# A nanobody against gamma-crystallin N, swap by swap

The starting design was a 125-residue nanobody that laid its CDR3 loop along a strand of gamma-crystallin N, backbone to backbone, with CDR1 and part of the framework resting on the neighboring surface. All structures and binding outcomes here came from computation, and none was measured.

Target sequence: MNRVNSIRVESGAWVCFDHPDFRGQQFILEHGDYPDFFRWNSHSDHMGSCRPVGMHGEHFRLEIFEGCNFTGQCLEFLEDCPFLQSRGWAKNCINAIKVYGDGAWVLYEEPNYRGRMYVVERGDFRSFSDWEAHSARVQSLRRVVNFF

Starting nanobody: QVQLVESGGGVVQPGRSLRLSCAASGSISSIIIMGWYRQAPGKQRELVASISIGSGSTNYADSVKGRFTISRDNSKNTMYLQMNSLKPEDTAVYYCYAFTVLDLGGGNLELRTYWGQGTQVTVSS

Here is the predicted structure of the unmutated complex.
Amino acid sequence: MNRVNSIRVESGAWVCFDHPDFRGQQFILEHGDYPDFFRWNSHSDHMGSCRPVGMHGEHFRLEIFEGCNFTGQCLEFLEDCPFLQSRGWAKNCINAIKVYGDGAWVLYEEPNYRGRMYVVERGDFRSFSDWEAHSARVQSLRRVVNFF
Amino acid sequence: QVQLVESGGGVVQPGRSLRLSCAASGSISSIIIMGWYRQAPGKQRELVASISIGSGSTNYADSVKGRFTISRDNSKNTMYLQMNSLKPEDTAVYYCYAFTVLDLGGGNLELRTYWGQGTQVTVSS
């Protein structure tokens, strides 16, 4: 288990995990400085693994679904959303996701990009376990800033 | 610092094969992932394939799965992209890249991406 005091992201975007092998709580790191662990992880200075986000594009498209396996109500997003209910999404949960385009997204359990977070890249996520979340709770989402 | 040098690009007919190489030098112990992006004229640079240095796990864009194979020779710090069944849609400049994690001492990390200069691949009759 590695203790990490500070992080400087010189380029790209990265997703870091508190356990080895890309498991556990996720933390997004974008270009800039994280001079102490509270800036990247409010709970500990512990980092187990880290990988880059592979999507660098400007074409962002995300669909969220009320039910697993892409059933029920669906909403499309092309830009950041600080509060899903402002778009008519009556629940505080998402049960399936499709990610299109060439840009990645971050899902947050709380409004205004707060709380636990999960990075999703292009693909189909038939239930919250497919984005490695502990629950279906999501109330905000935003685009990953990932410059070359 | 890491330097990446690509080779193996060229002009080929549809259905033919090419093998790209990317030699890494410098602070190579900091590299955790290597791979290839490509950029066609007027389009965004897109991921083609990547390989994790530690685990050897690979990732491919859907458009190239089953046709392209990424591999690495650890002893020579060289990565390869075997491109089979080439299509006109594969025409692009192919860039080698490396993602690095460098510990500057005391748990102060620098995360950085390095890019090669690119090598042109053209698939046309």

Numbering runs sequentially along each chain and follows no antibody scheme. Binder Gly107, Leu109 and Leu111 made main-chain hydrogen bonds along the target stretch from Asn5 to Glu10. Leu109 lay against target Val4, and Leu111 against target Ile7, Val9 and Trp14. Between these anchors, binder Asn108 hydrogen-bonded to target Ser6, and binder Glu110 sat beside target Glu10.

Binder Phe99 covered target Trp14 and Pro52, and Ile33 of CDR1 touched the same proline. In the framework, Tyr37 hydrogen-bonded to target Gly54 and His56, and joined Arg45 and Trp115 around target Phe148. This design was the first reference, meaning the best so far, on which swaps were made and against which they were judged.

## L111M + R112W

The first design combined L111M + R112W, and predicted binding was reduced. Binder Leu111 had occupied the hydrophobic patch of target Ile7, Val9 and Trp14, while binder Arg112 lay against target Glu10. The variant had no reliable pose. A more flexible methionine or the loss of a positive charge near the glutamate could each have been responsible.

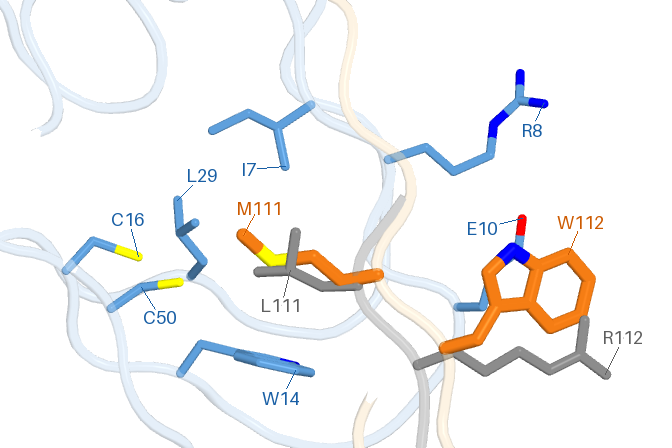
L111M + R112W near target Ile7, Glu10 and Trp14, with old side chains in gray, new ones in orange and target residues in blue. The close-ups each come from a single predicted structure, whose polar contacts are dashed; the description keeps to bonds found in a majority of the models.

## I32L + F99L

With I32L + F99L, predicted affinity fell sharply. Ile32 in CDR1 had only grazed target Trp14 and Cys50, whereas binder Phe99 had rested on Trp14 and Pro52. Aromatic rings pack well against both tryptophan and proline, so the lost ring seemed the likelier cause, but there was no dependable complex to inspect.

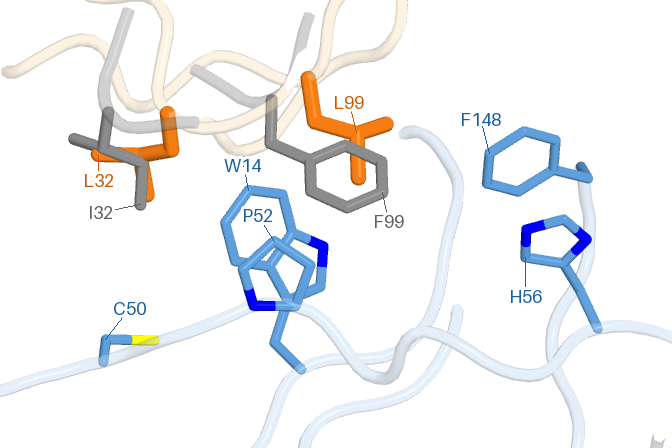
I32L + F99L with target Trp14, Cys50 and Pro52.

## F99L + N108L

F99L + N108L was strongly disfavored by the calculation. The pair removed both the ring over target Trp14 and Pro52 and the amide at binder position 108, which had hydrogen-bonded to target Ser6. Neither leucine could be placed with confidence.

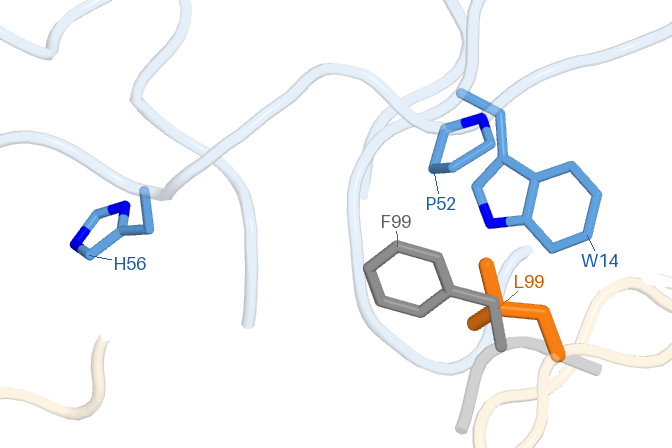
F99L beside target Trp14, Pro52 and His56.

## G107P + L109Y

The modelled interaction became much weaker with G107P + L109Y. Both binder residues had paired with the target backbone, Gly107 at Asn5 and Ser6, and Leu109 at Ser6 and Arg8. Proline lacks an amide hydrogen and restricts the main chain, and tyrosine may have been too bulky beside target Val4. Without a settled pose, both explanations remained conjecture.

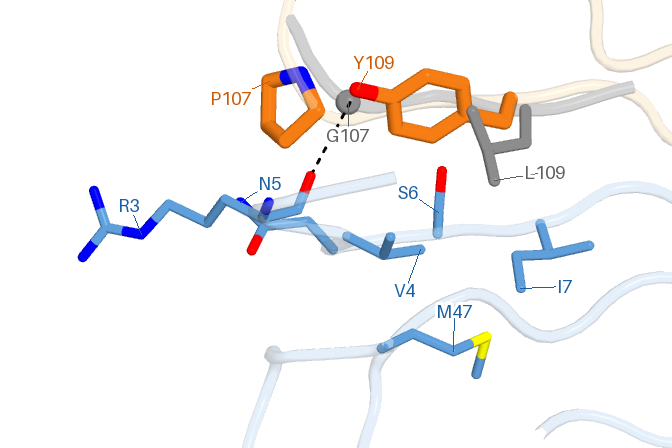
G107P + L109Y along target Val4, Asn5, Ser6 and Ile7.

## F99L + G106A

Pairing F99L + G106A greatly reduced predicted binding. The backbone of binder Gly106 had bonded to target Asn5, and alanine may have constrained the loop there, though no trustworthy pose emerged. All three designs carrying F99L had fared very poorly, which cast suspicion on that swap without isolating it.

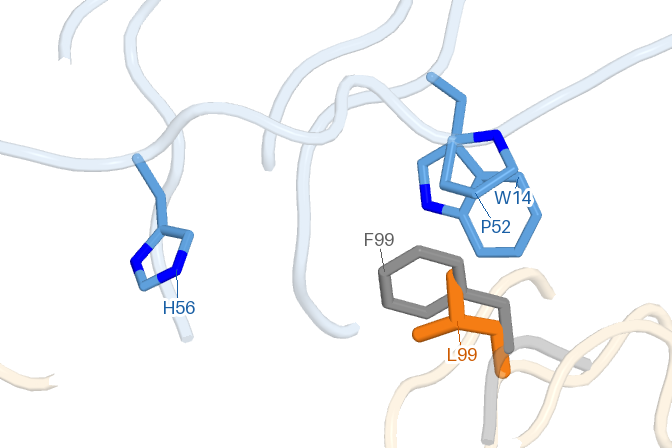
F99L with Trp14, Pro52 and His56 of the target.

## G106A + L111Y

G106A + L111Y was computed to be highly unfavorable. Besides altering the glycine next to target Asn5, it put a large ring with a polar tip where binder Leu111 had fitted among target Ile7, Val9 and Trp14. Crowding was plausible, but the binder's position was too uncertain to show it.

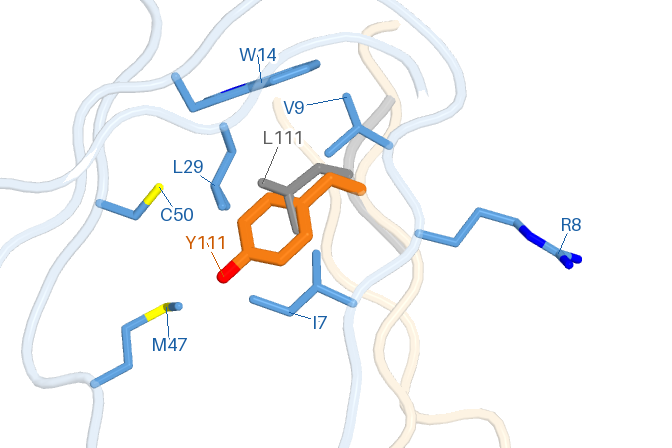
L111Y among target Ile7, Val9, Trp14 and Leu29.

## E110R + T113A

Predicted binding improved with E110R + T113A. Binder Glu110 had held a negative charge close to target Glu10. Arg110 formed a salt bridge with it and also lay along target Arg8, despite their like charges. Binder Ala113 kept the bond to target Ser11 that threonine had made, as a main-chain contact would allow.

Nearby, binder Asn108 gained a bond to target Asn5 as binder Gly106 lost its own. Binder Leu109 reached target Ile7, while framework Tyr37 left target Phe148. The charge reversal was the most natural explanation, although the two swaps were not separated. Both were carried forward in the new reference.

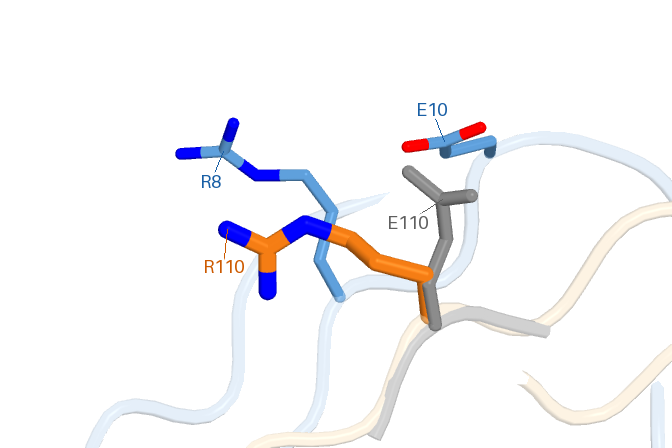
E110R beside target Arg8 and Glu10.

## N108M + L109V

N108M + L109V weakened the modelled interaction. Binder Asn108 had bonded to target Asn5 and Ser6, whereas methionine merely brushed Ser6 and Arg8. Binder Val109 preserved the backbone pairing and the contact with target Val4 but fell short of Ile7. Either loss could have mattered.

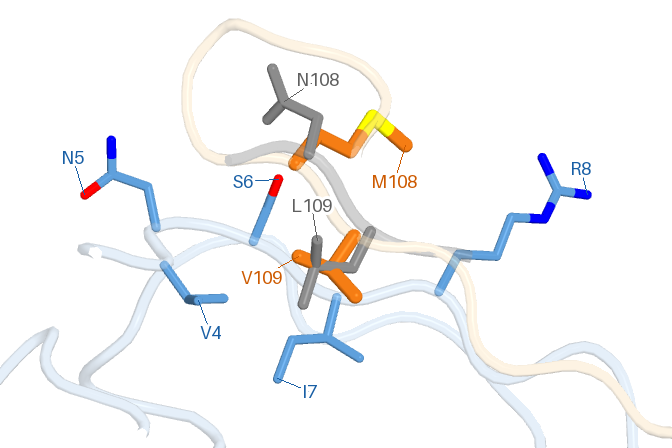
N108M + L109V along the target stretch from Val4 to Arg8.

## T100V

T100V left predicted binding essentially unchanged. Threonine and valine are similar in shape, and each made only glancing contact with target Trp14, so the hydroxyl at this CDR3 position seemed to contribute little. The reference kept Thr100.

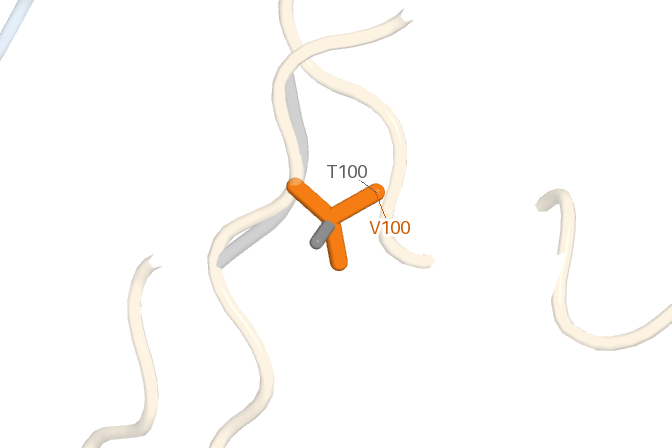
T100V, with no target residue near enough to be drawn.

## I32D + R110K

Predicted affinity dropped steeply with I32D + R110K. Binder Lys110 retained the salt bridge to target Glu10, but binder Asp32 lost the isoleucine's light contact with target Trp14 and Cys50, and the nanobody shifted. Some contacts formed elsewhere, while binder Ile33 came off target Pro52 and binder Asn108 lost target Asn5. An acid beside a hydrophobic surface was the more suspicious change, though lysine could not be cleared.

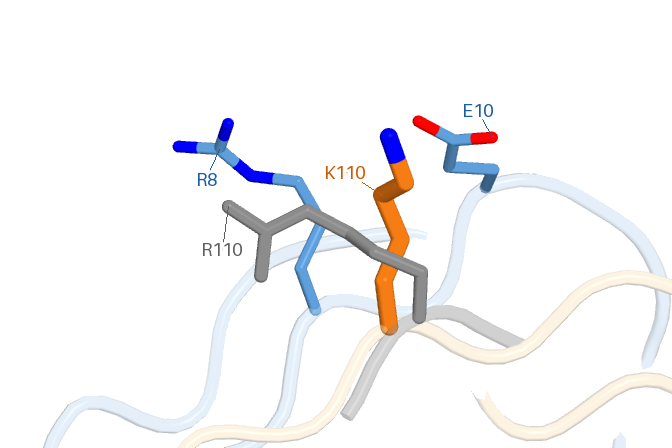
R110K with target Arg8 and Glu10.

## N108V

On its own, N108V was disfavored by the calculation. Valine could not replace the asparagine's hydrogen bonds to target Asn5 and Ser6, and it scarcely reached the serine. Binder Gly106 recovered its bond to Asn5, but binder Leu109 lost target Ile7. This single swap suggested that the amide was doing useful work.

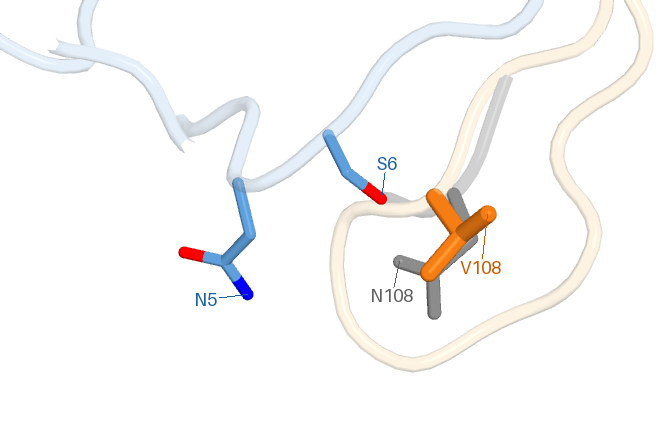
N108V next to target Asn5 and Ser6.

## N108L

N108L reduced predicted binding. Leucine did settle against target Ser6 and Ile7, but the hydrogen bonds were gone, and binder Leu109 again lost its contact with Ile7. Taken with the valine and methionine designs, this implied that hydrophobic contact was a poor substitute for polar bonding here.

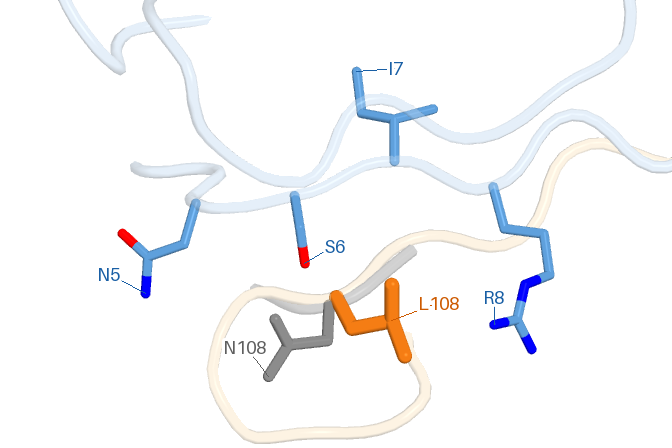
N108L with target Asn5, Ser6, Ile7 and Arg8.

## G107H + R110G

The calculation heavily disfavored G107H + R110G. Binder Gly107 had paired with target Asn5 and Ser6, perhaps in a conformation that suited glycine best. Glycine at binder position 110 removed the side chain that bridged to target Glu10 and may have loosened the strand. No credible pose was available to distinguish these effects.

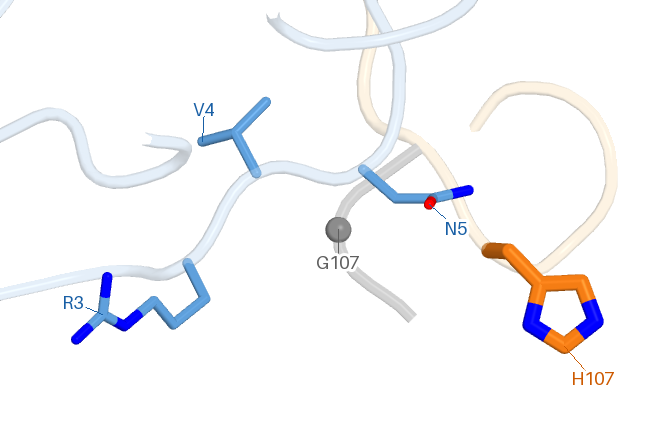
G107H laid onto the earlier design's pose, near target Arg3, Val4 and Asn5.

## R110A

With R110A alone, the modelled interaction got weaker. Alanine hardly reached target Arg8 or Glu10, so the salt bridge and the long side chain's packing disappeared together, and binder Leu109 lost target Ile7. Arginine therefore seemed to offer something beyond relief from the original glutamate's repulsion.

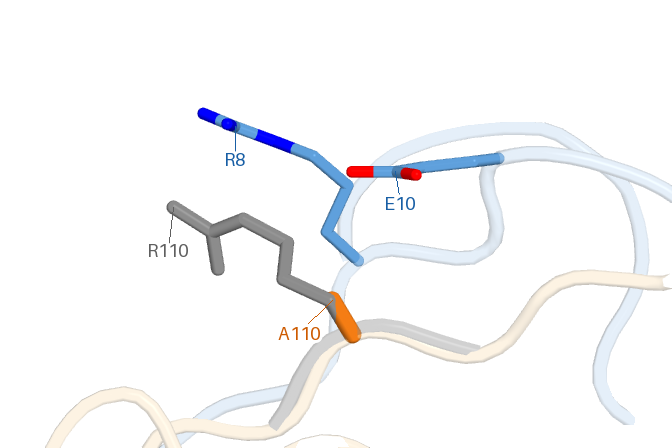
R110A opposite target Arg8 and Glu10.

## F99Y + V101I

Predicted affinity rose with F99Y + V101I. Binder Tyr99 kept the ring on target Trp14 and Pro52 and added a hydrogen bond to His56. Binder Val101 had lain against Trp14, and the larger isoleucine extended to target Met1 and Cys50 as well. Each swap preserved a contact while adding to it, so either could have helped. This design became the reference.

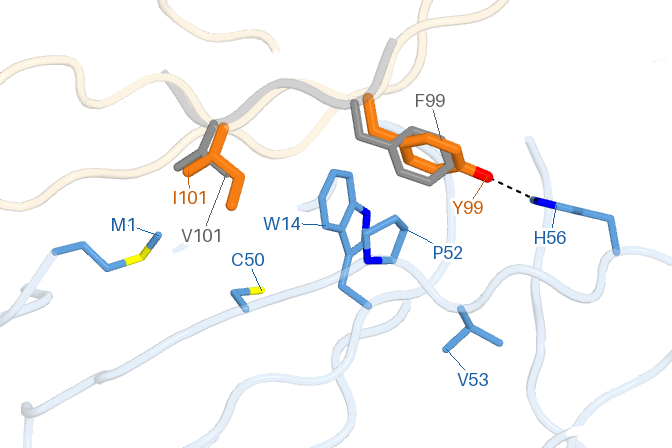
F99Y + V101I among target Met1, Trp14, Cys50, Pro52 and His56.

## Y99F + L109I

Y99F + L109I was computed to be unfavorable. Returning to phenylalanine removed the bond to target His56. In the reference, binder Leu109 touched target Met1, Val4, Ile7 and Met47, whereas isoleucine, which branches closer to the backbone, kept only Val4 and Ile7. The main-chain pairing survived, pointing to one or both side-chain losses.

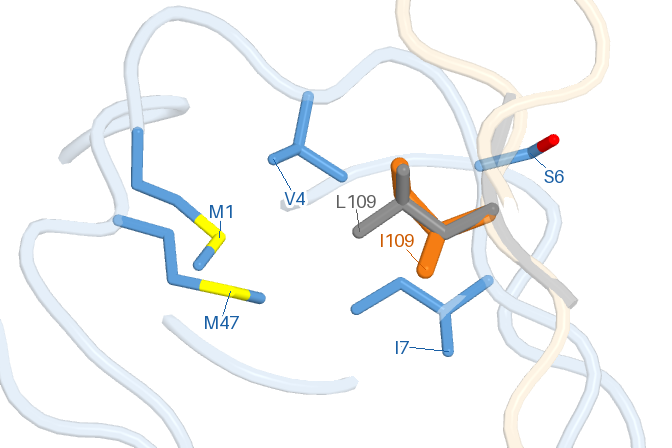
L109I with target Met1, Val4, Ile7 and Met47.

## A113Y

A113Y strengthened the modelled interaction. Binder Ala113 had offered only its backbone bond to target Ser11. Tyrosine kept that bond, laid its ring against the target loop at Ser11 and Gly12, and hydrogen-bonded to the backbone of target Phe147. Binder Leu111 gained a main-chain bond to Ser11, although framework Tyr37 stopped packing against target His56.

The gain belonged to this one swap, probably because tyrosine covered surface that alanine could not reach. Tyr113 was carried into the reference.

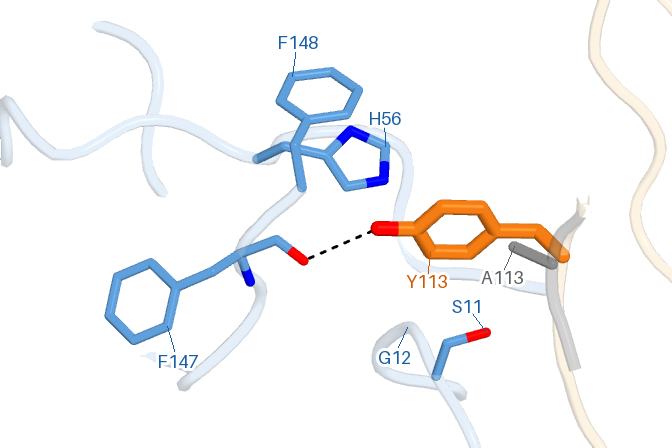
A113Y near target Ser11, Gly12, Phe147 and Phe148.

## Y99V + L111I

Predicted binding was greatly reduced by Y99V + L111I. Binder Val99 still touched target Trp14 but lost Pro52 and His56, and binder Ile111 lost target Val9 and the backbone bond to Ser11. The neighbors rearranged too: binder Ile101 traded target Trp14 for Met1, and binder Tyr113 gained Trp14 but lost its bond to Phe147. The two beta-branched residues apparently fitted this surface poorly, in shares that could not be separated.

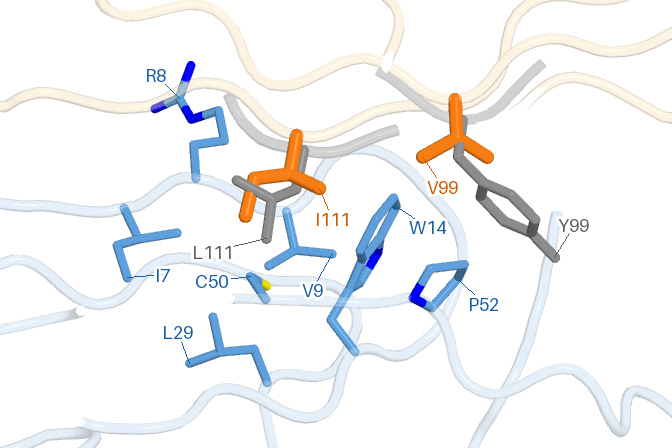
Y99V + L111I around target Ile7, Val9, Trp14 and Pro52.

## E110R + T113Y + F99Y + V101I

The best design overall was the one that introduced A113Y. It carried F99Y + V101I + E110R + T113Y relative to the start, with position 113 having passed through alanine. Its predicted binding was much improved over the starting design, and its interface was modelled with confidence.

Final nanobody: QVQLVESGGGVVQPGRSLRLSCAASGSISSIIIMGWYRQAPGKQRELVASISIGSGSTNYADSVKGRFTISRDNSKNTMYLQMNSLKPEDTAVYYCYAYTILDLGGGNLRLRYYWGQGTQVTVSS

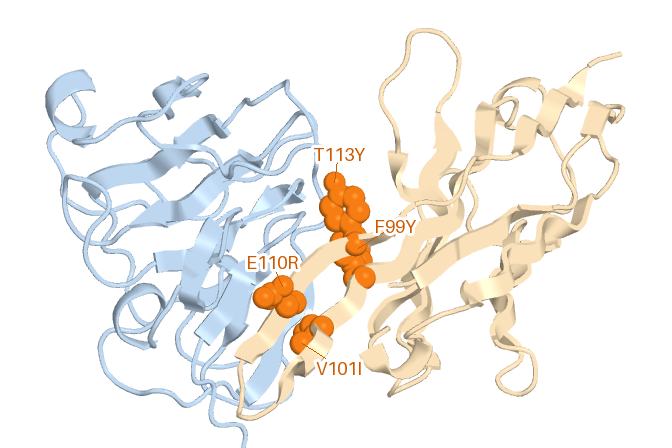
The final complex, with the target in pale blue, the binder in pale orange and the side chains that differ from the start as orange spheres.

## What this target wants from a binder

The predictions favored a CDR3 paired with the target backbone from Asn5 to Ser11 through binder Gly107, Leu109 and Leu111, with the leucines covering target Val4, Ile7, Val9, Trp14 and Met47. The intervening binder positions did best with polar side chains: Asn108 for target Asn5 and Ser6, and Arg110 for target Glu10.

Beside that strand, the calculation favored rings that could both pack and hydrogen-bond. Binder Tyr99 served target Trp14, Pro52 and His56, and binder Tyr113 served target Ser11, Gly12 and Phe147. Binder Ile101 added hydrophobic contact at target Trp14 and Cys50, while framework Tyr37, Arg45 and Trp115 gathered around target Phe148.

The clearest things to avoid in the binder were an aliphatic side chain at 108 and trimming Arg110 to alanine. Designs that lost the ring at 99, replaced Gly106 or Gly107, reshaped Leu109 or Leu111, or put an acid at 32 were also disfavored, though those swaps were only ever seen in pairs.